The target was an SHSP domain-containing protein.

Target sequence: MTNNDSKQLQTSEGDWLEEYEGQLAIDAFQSNDAVIVKAPIAGVRPEDLEISITDEVVSIKGERREASEIEKENYFCQECYWGSFSRSYLLPVAVDAEKADASLKNGILTIAIPKLEKTKTRILKVKAGE

Starting nanobody, numbered sequentially along the chain: DVQLQESGGGLVQAGGSLRLSCAASGSIDDFDVMGWWRQAPGKEREFVARIDWDGITELADSVKGRFTISIDSAENTLALQMNRLKPEDTAVYYCFAIFDGFYWGQGTQVTVSS

Predicted complex (target, then binder):
């Protein structure tokens, strides 16, 4: 759950609409000078997925659409999450967000973000004045 | 670990063509994404083109219509066909790949003379 407090949207008829958004599970790790974020998102179409990356945060938003026409009373078990989901992850290292890239393969989202090079050191030589 | 090696760079007259290749140490079919960035002298690297595992391509606006990116499965190489080259295309071209990390080649020089 990305929001532990239920938000209610008041309609013109006075009813509240409860907004619910699942929290996407991720793995985040470093490999070969990059931060890698992987998320199993089977059943999510690329057009229903939105990824934004800054130098501090990776944000993933999407929707797993249910196309089932099965009535609720005919389910023996219904544990899959269908609906909108999101995840924000604070990056633990400096990254070059401009070179980030992502792919969706075999139902797994992979985001790869190169790490920034270490800060350059300048050695200043002070000459004695004359 | 993945190793990438570019080839095919050189000097060419404006309006000419070059074909760059990038050989990979592993099976190219296992990669999630491959592509090209370039770096002109005194500038930061800039995106050129990418192709994903599903064959979907993206090219930078500055090269659309002139450059084509493709995979040669028989040679296990990534290719960049560069047509109607301009002096502004002069740069070191770097191959990149995404698999279990983000990998770069060493680069190949392309120089386009007026």
């Amino acid at each position: 759950m990305t929001n532990n407090d239920s938000k209610q949207l008041q309609t013109s008829e006075g009813d509240w609409l409860e907004e619910y958004e699942g929290q996407l599970a991720i793995d985040a790790f470093q490999s070969n000078d990059a931060v890698i974020v992987k998320a199993p998102i089977a059943g999510v179409r690329p057009e229903d997925l939105e990824i934004s990356i800054t130098d501090e945060v990776v944000s993933i938003k999407g929707e797993r659409r249910e196309a089932s026409e099965i009535e609720k009373e005919n389910y023996f078990c219904q544990e899959c999450y269908w609906g909108s989901f999101s995840r924000s992850y604070l990056l633990p290292v400096a990254v070059d967000a401009e070179k980030a890239d992502a792919s969706l393969k075999n139902g797994i989202l992979t985001i790869a973000i190169p790490k920034l090079e270490k800060t350059k050191t300048r050695i200043l030589k002070v000459k004695a004045g004359e | 670990d993945v190793q990438l090696q570019e080839s095919g760079g050189g000097l060419v007259q404006a309006g000419g063509s070059l074909r760059l290749s990038c050989a990979a140490s592993g099976s190219i079919d296992d990669f999630d994404v491959m592509g090209w960035w370039r770096q002109a002298p005194g500038k930061e690297r800039e995106f050129v083109a990418r192709i994903d595992w599903d064959g979907i391509t993206e090219l930078a606006d500055s090269v659309k219509g002139r450059f084509t990116i493709s995979i040669d499965s028989a040679e296990n190489t990534l290719a960049l066909q560069m047509n109607r080259l301009k002096p502004e295309d002069t740069a070191v071209y770097y191959c990149f790949a995404i698999f279990d990390g983000f990998y770069w080649g060493q680069g190949t020089q392309v120089t386009v003379s007026s």

All structures were predicted, and every binding outcome was computed from them rather than measured.

The first mutant carried Asp32Asn in CDR1, where the aspartate had hydrogen-bonded to target Ser103. Its predicted affinity exceeded that of the starting design, making it the current lead. The asparagine bonded to both Ser103 and Thr110 of the target, plausibly because an amide can donate hydrogen bonds as well as accept them.

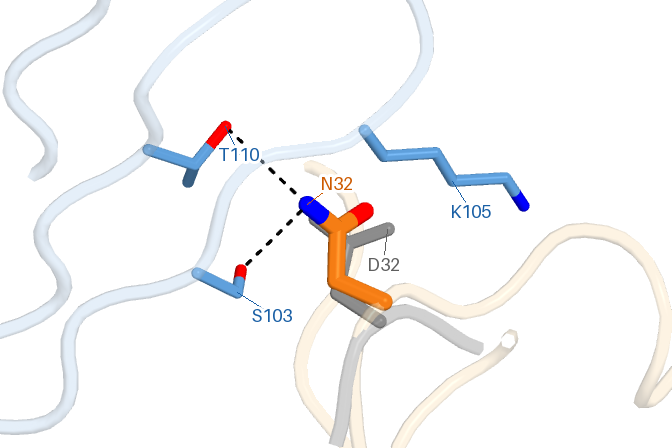
Asp32Asn near target Ser103, Lys105 and Thr110, with the old side chain gray, the new one orange and target residues blue. These views use one predicted model apiece and draw its polar contacts as dashes; the text goes by what most predictions agree on, which may be fewer bonds.

Tyr103His changed a CDR3 ring that had rested against target Asn32. Built from the current lead, this mutant was predicted to be the weaker binder. Histidine found no lasting contact, and binder Arg45 lost touch with target Lys99. The smaller, more polar ring probably packed less well.

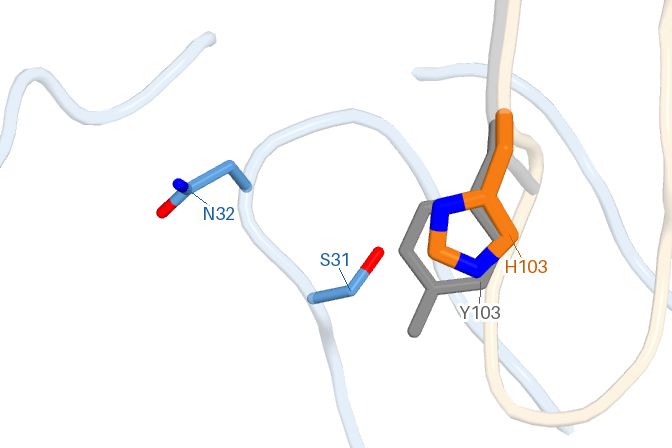
Tyr103His near target Ser31 and Asn32.

Asn32His replaced the binder amide bonded to target Ser103 and Thr110. Of the two, the current lead and this mutant, neither was predicted to bind better. Histidine kept the Ser103 bond and leaned on target Lys105, perhaps offsetting the loss of the Thr110 bond and of a backbone bond between binder Asp30 and that lysine. The asparagine was retained.

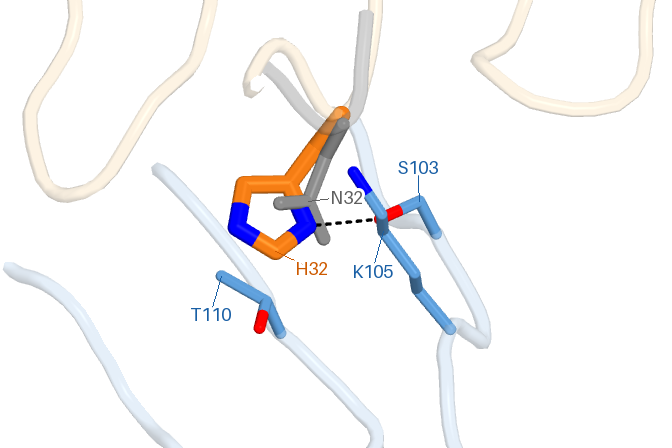
Asn32His near target Ser103, Lys105 and Thr110.

Phe31Leu and Gly101Thr came together. In CDR1, Phe31 had made a backbone hydrogen bond to target Lys105, while Gly101 in CDR3 had grazed target Ser31 and Ile36. Owing to the pair, the modelled complex weakened. Leucine kept the backbone bond, and threonine packed against Ser31 and Ile36 and bonded to the serine, so the contacts did not explain the decline.

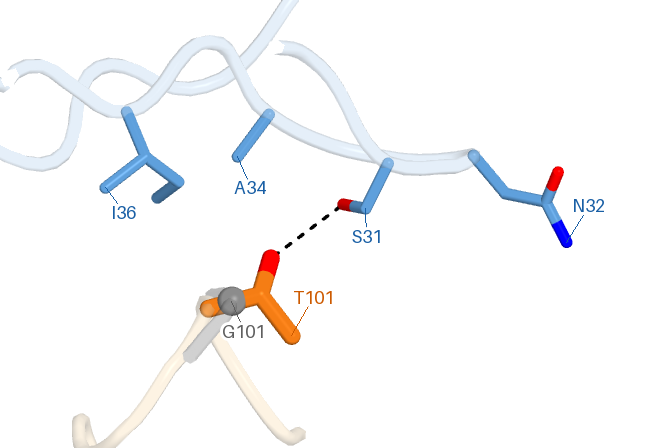
Gly101Thr near target Ser31, Asn32, Ala34 and Ile36.

Phe31Asp and Asp100Leu altered residues with backbone hydrogen bonds to target Lys105 and Ser31, respectively. Against the current lead, the mutant's predicted binding was judged far worse. It could not be placed reliably on the target. Either swap between a hydrophobic and a charged side chain might have disturbed its loop.

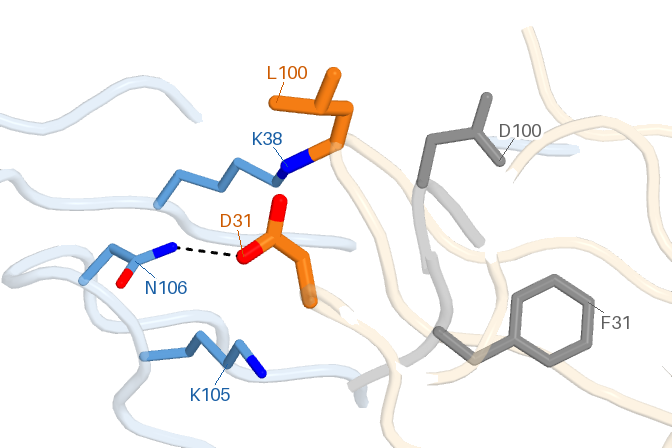
Phe31Asp and Asp100Leu with target Lys38, Lys105 and Asn106.

Asn32Asp and Val33Ala changed CDR1 neighbours, the first bonded to target Ser103 and Thr110, the second just brushing target Asp101 and Ser103. Together they were predicted to be detrimental to binding. Both hydrogen bonds disappeared, leaving only glancing contacts at these positions. Undoing the first mutation may have been enough to cause the decline, so the alanine's effect remained unknown.

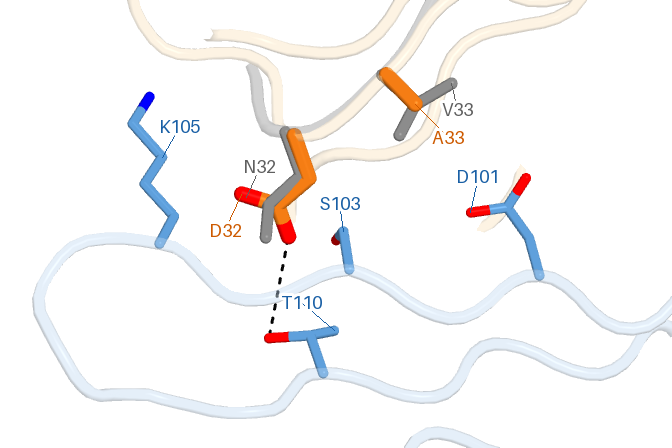
Asn32Asp and Val33Ala near target Asp101, Ser103, Lys105 and Thr110.

Phe102His replaced a CDR3 residue that lay against target Ala112 and Pro114 and made a backbone hydrogen bond to target Asn32. The computed affinity trailed that of the current lead. Histidine kept all these contacts, which suggested that its smaller, polar ring was simply a poorer match for the nonpolar patch.

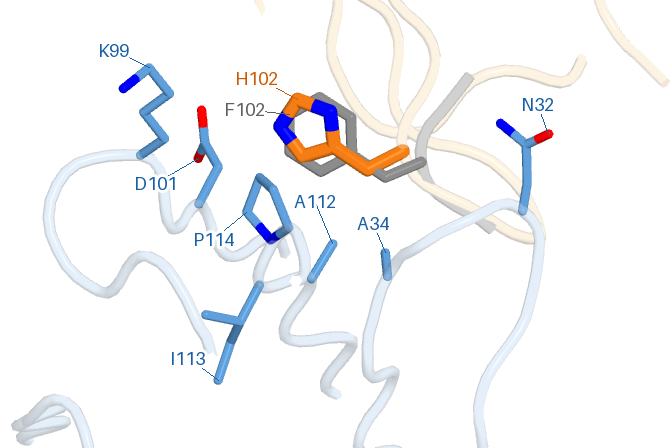
Phe102His near target Asn32, Ala112 and Pro114.

Arg50Ser exchanged the CDR2 arginine that formed a salt bridge with target Asp101. Made from the current lead, the mutant was by far the weaker predicted binder. No dependable binding arrangement emerged, probably because serine had neither the charge nor the reach for that bridge.

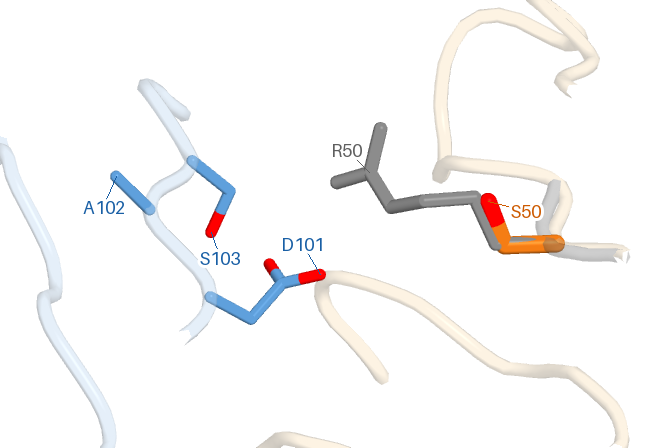
Arg50Ser laid onto the earlier design's pose, near target Asp101, Ala102 and Ser103.

Phe102Trp enlarged the binder ring lying on target Ala112 and Pro114. Between this mutant and the current lead, the prediction favored neither, and phenylalanine stayed. Tryptophan also reached target Ala34 and Asp101, but the backbone bond to target Asn32 was lost, as was binder Arg45's contact with target Lys99. Gains and losses may have cancelled.

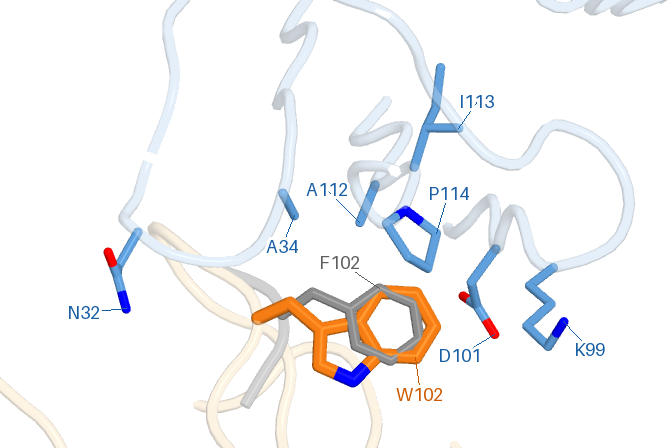
Phe102Trp near target Ala34, Asp101, Ala112 and Pro114.

Asp100Asn and Gly101Tyr altered CDR3, where the aspartate had a backbone bond to target Ser31 and the glycine skimmed target Ser31 and Ile36. With these mutations, the modelled complex weakened sharply. Its geometry became uncertain, and the lost charge could not be separated from the added bulk as a cause.

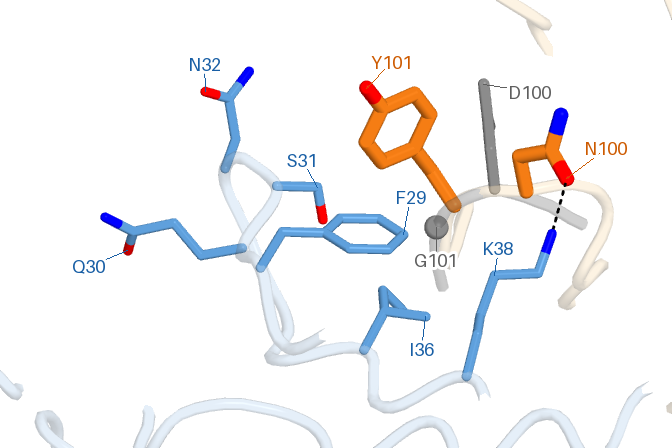
Asp100Asn and Gly101Tyr with target Phe29, Ser31, Ile36 and Lys38.

Phe102Ser put a small polar side chain where the binder's ring had covered target Ala112 and Pro114. Compared with the current lead, its computed binding was judged much worse. No trustworthy complex was obtained, consistent with this patch needing a broad ring against it.

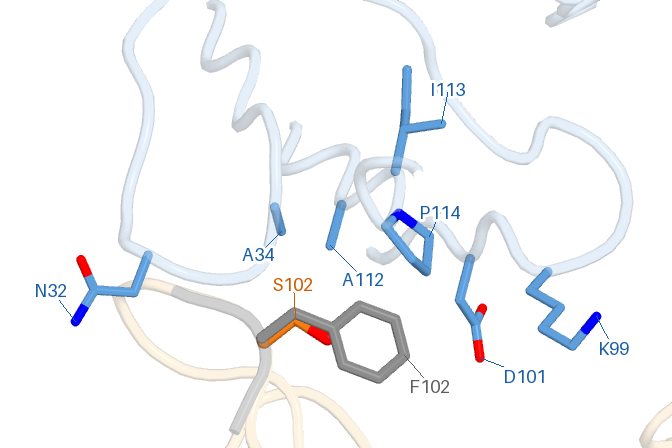
Phe102Ser with target Asn32, Ala112 and Pro114.

Gly101Val added a branched side chain where the binder had only lightly met target Ser31 and Ile36. It was predicted to be highly detrimental to binding. The nanobody had no well-defined placement, suggesting that the loop relied on glycine's small size or backbone freedom. The similarly shaped threonine had stayed docked, perhaps helped by its hydrogen bond.

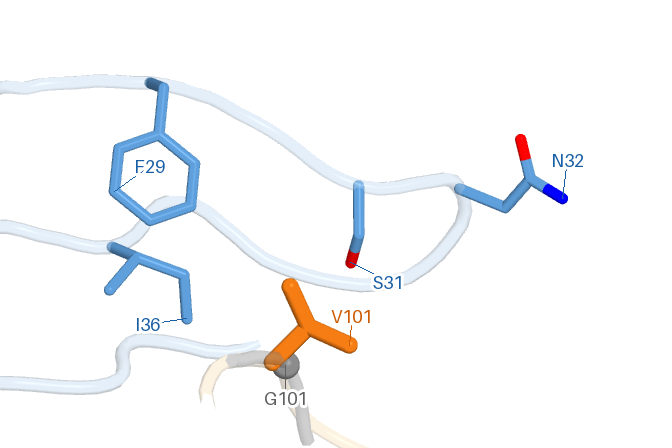
Gly101Val with target Phe29, Ser31, Asn32 and Ile36.

Val33Phe enlarged a CDR1 residue in faint contact with target Asp101 and Ser103. The expected affinity fell far behind that of the current lead. The model was too uncertain to show contacts, but the ring may have crowded the target strand beside the salt bridge.

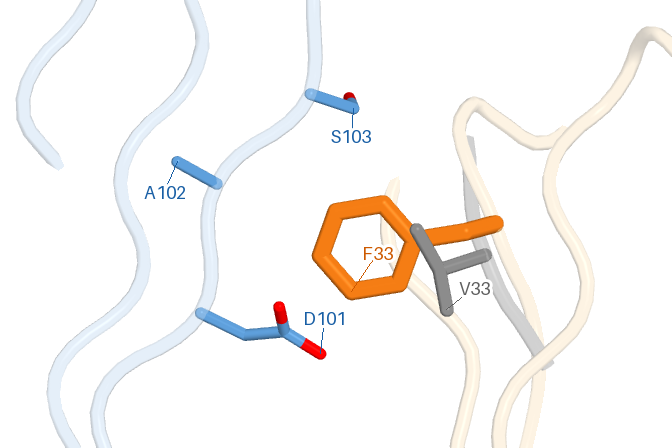
Val33Phe with target Asp101, Ala102 and Ser103.

Arg50Gly removed the binder side chain paired with target Asp101. This mutant was predicted to be a much weaker binder than the current lead from which it was built. As with serine, no convincing docking was found, again pointing to the salt bridge as an anchor.

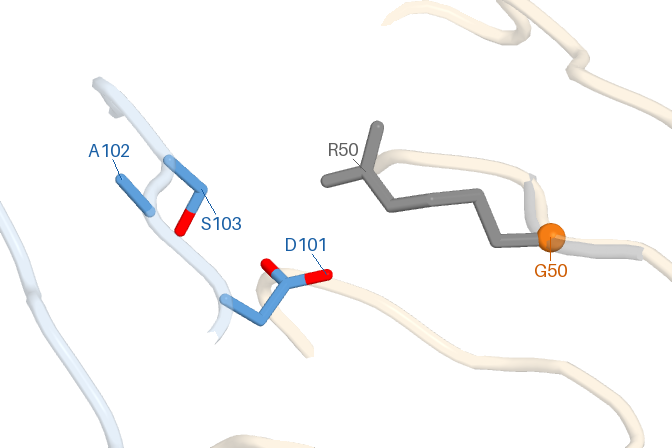
Arg50Gly laid onto the earlier design's pose, near target Asp101, Ala102 and Ser103.

Phe102Tyr added a hydroxyl to the binder ring on target Ala112 and Pro114. Of the two designs, the better predicted binder was the mutant, which became the current lead. Tyrosine gave up the backbone bond to target Asn32 but extended its packing to target Lys99 and Ile113 and hydrogen-bonded to the Lys99 backbone. It seemed to add a polar anchor without sacrificing nonpolar coverage.

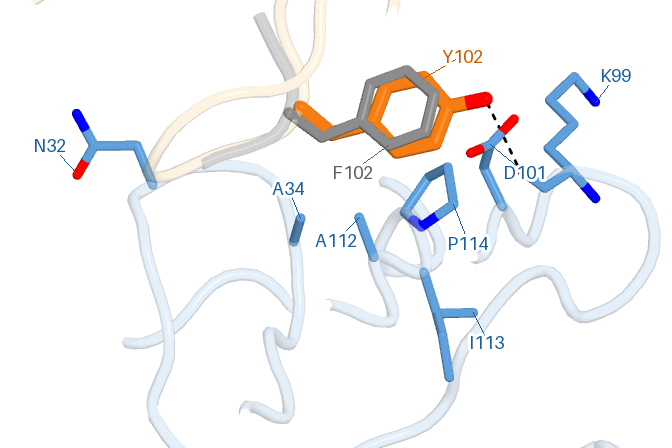
Phe102Tyr near target Lys99, Ala112, Ile113 and Pro114.

Phe99Asn and Tyr103Phe changed CDR3 residues that had no persistent target contact in the current lead. Owing to the pair, the modelled complex strengthened, and both were kept. Asn99 grazed target Thr110, and Phe103 settled against target Asn32. Binder Asp100 gained contact with target Phe29 and a salt bridge to target Lys38, while binder Asp30 lost its backbone bond to target Lys105. CDR3 may have shifted into a closer fit, though neither mutation could be credited alone.

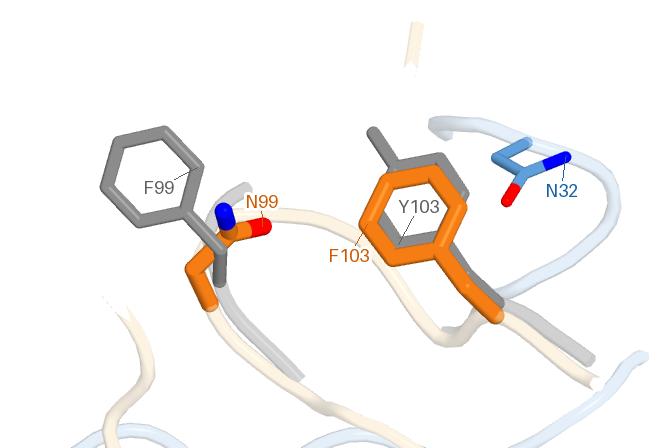
Phe99Asn and Tyr103Phe with target Asn32.

Arg50Asn replaced the binder arginine that bridged to target Asp101 and bonded to the backbone of target Ala102. Its predicted affinity trailed the current lead's by a wide margin. Asparagine kept only a hydrogen bond to Asp101, and binder Asp100 and Tyr102 lost some packing. A neutral hydrogen bond apparently could not replace the charge pair.

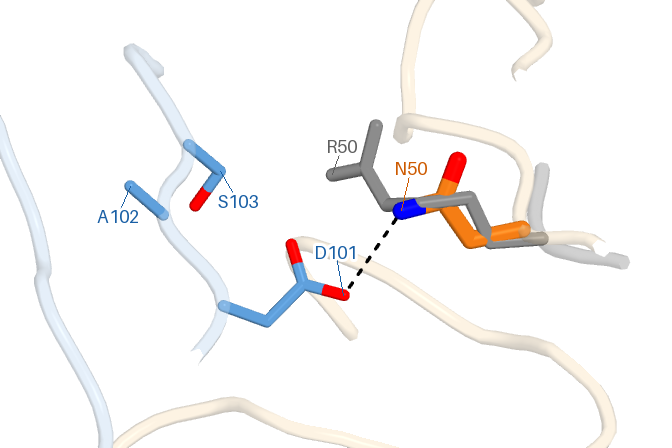
Arg50Asn near target Asp101, Ala102 and Ser103.

The best design combined Asp32Asn, Phe99Asn, Phe102Tyr and Tyr103Phe. It was predicted to bind far better than the starting nanobody, with a confidently modelled interface.

Final sequence: DVQLQESGGGLVQAGGSLRLSCAASGSIDDFNVMGWWRQAPGKEREFVARIDWDGITELADSVKGRFTISIDSAENTLALQMNRLKPEDTAVYYCFAINDGYFWGQGTQVTVSS

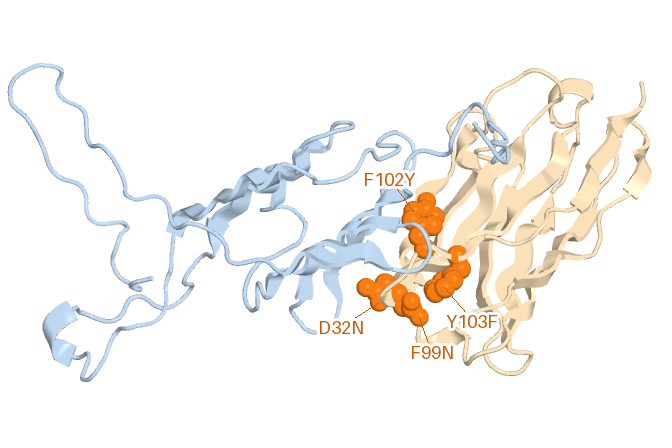
The final complex, with the target pale blue, the binder pale orange and side chains that differ from the start as orange spheres.

The predictions favored a binder that met the target strand from Asp101 to Lys105 with matched polar groups: a long, positive arginine at binder position 50 and a neutral hydrogen-bonding residue, asparagine or histidine, at 32. Over target Ala112 and Pro114, they favored a large aromatic at binder position 102, ideally tyrosine. Asn99 and Phe103 were favored as a pair, with binder Asp100 reaching target Lys38. Binder Trp53 and Ile98, along with framework Trp37, Arg45 and Trp104 around target Lys99, also lined the interface but were never varied.

The predictions argued against short, uncharged replacements for binder Arg50, serine or histidine at 102, and histidine at 103. They also favored keeping Val33 and Gly101, where contact was light but the larger side chains tried alone were very costly.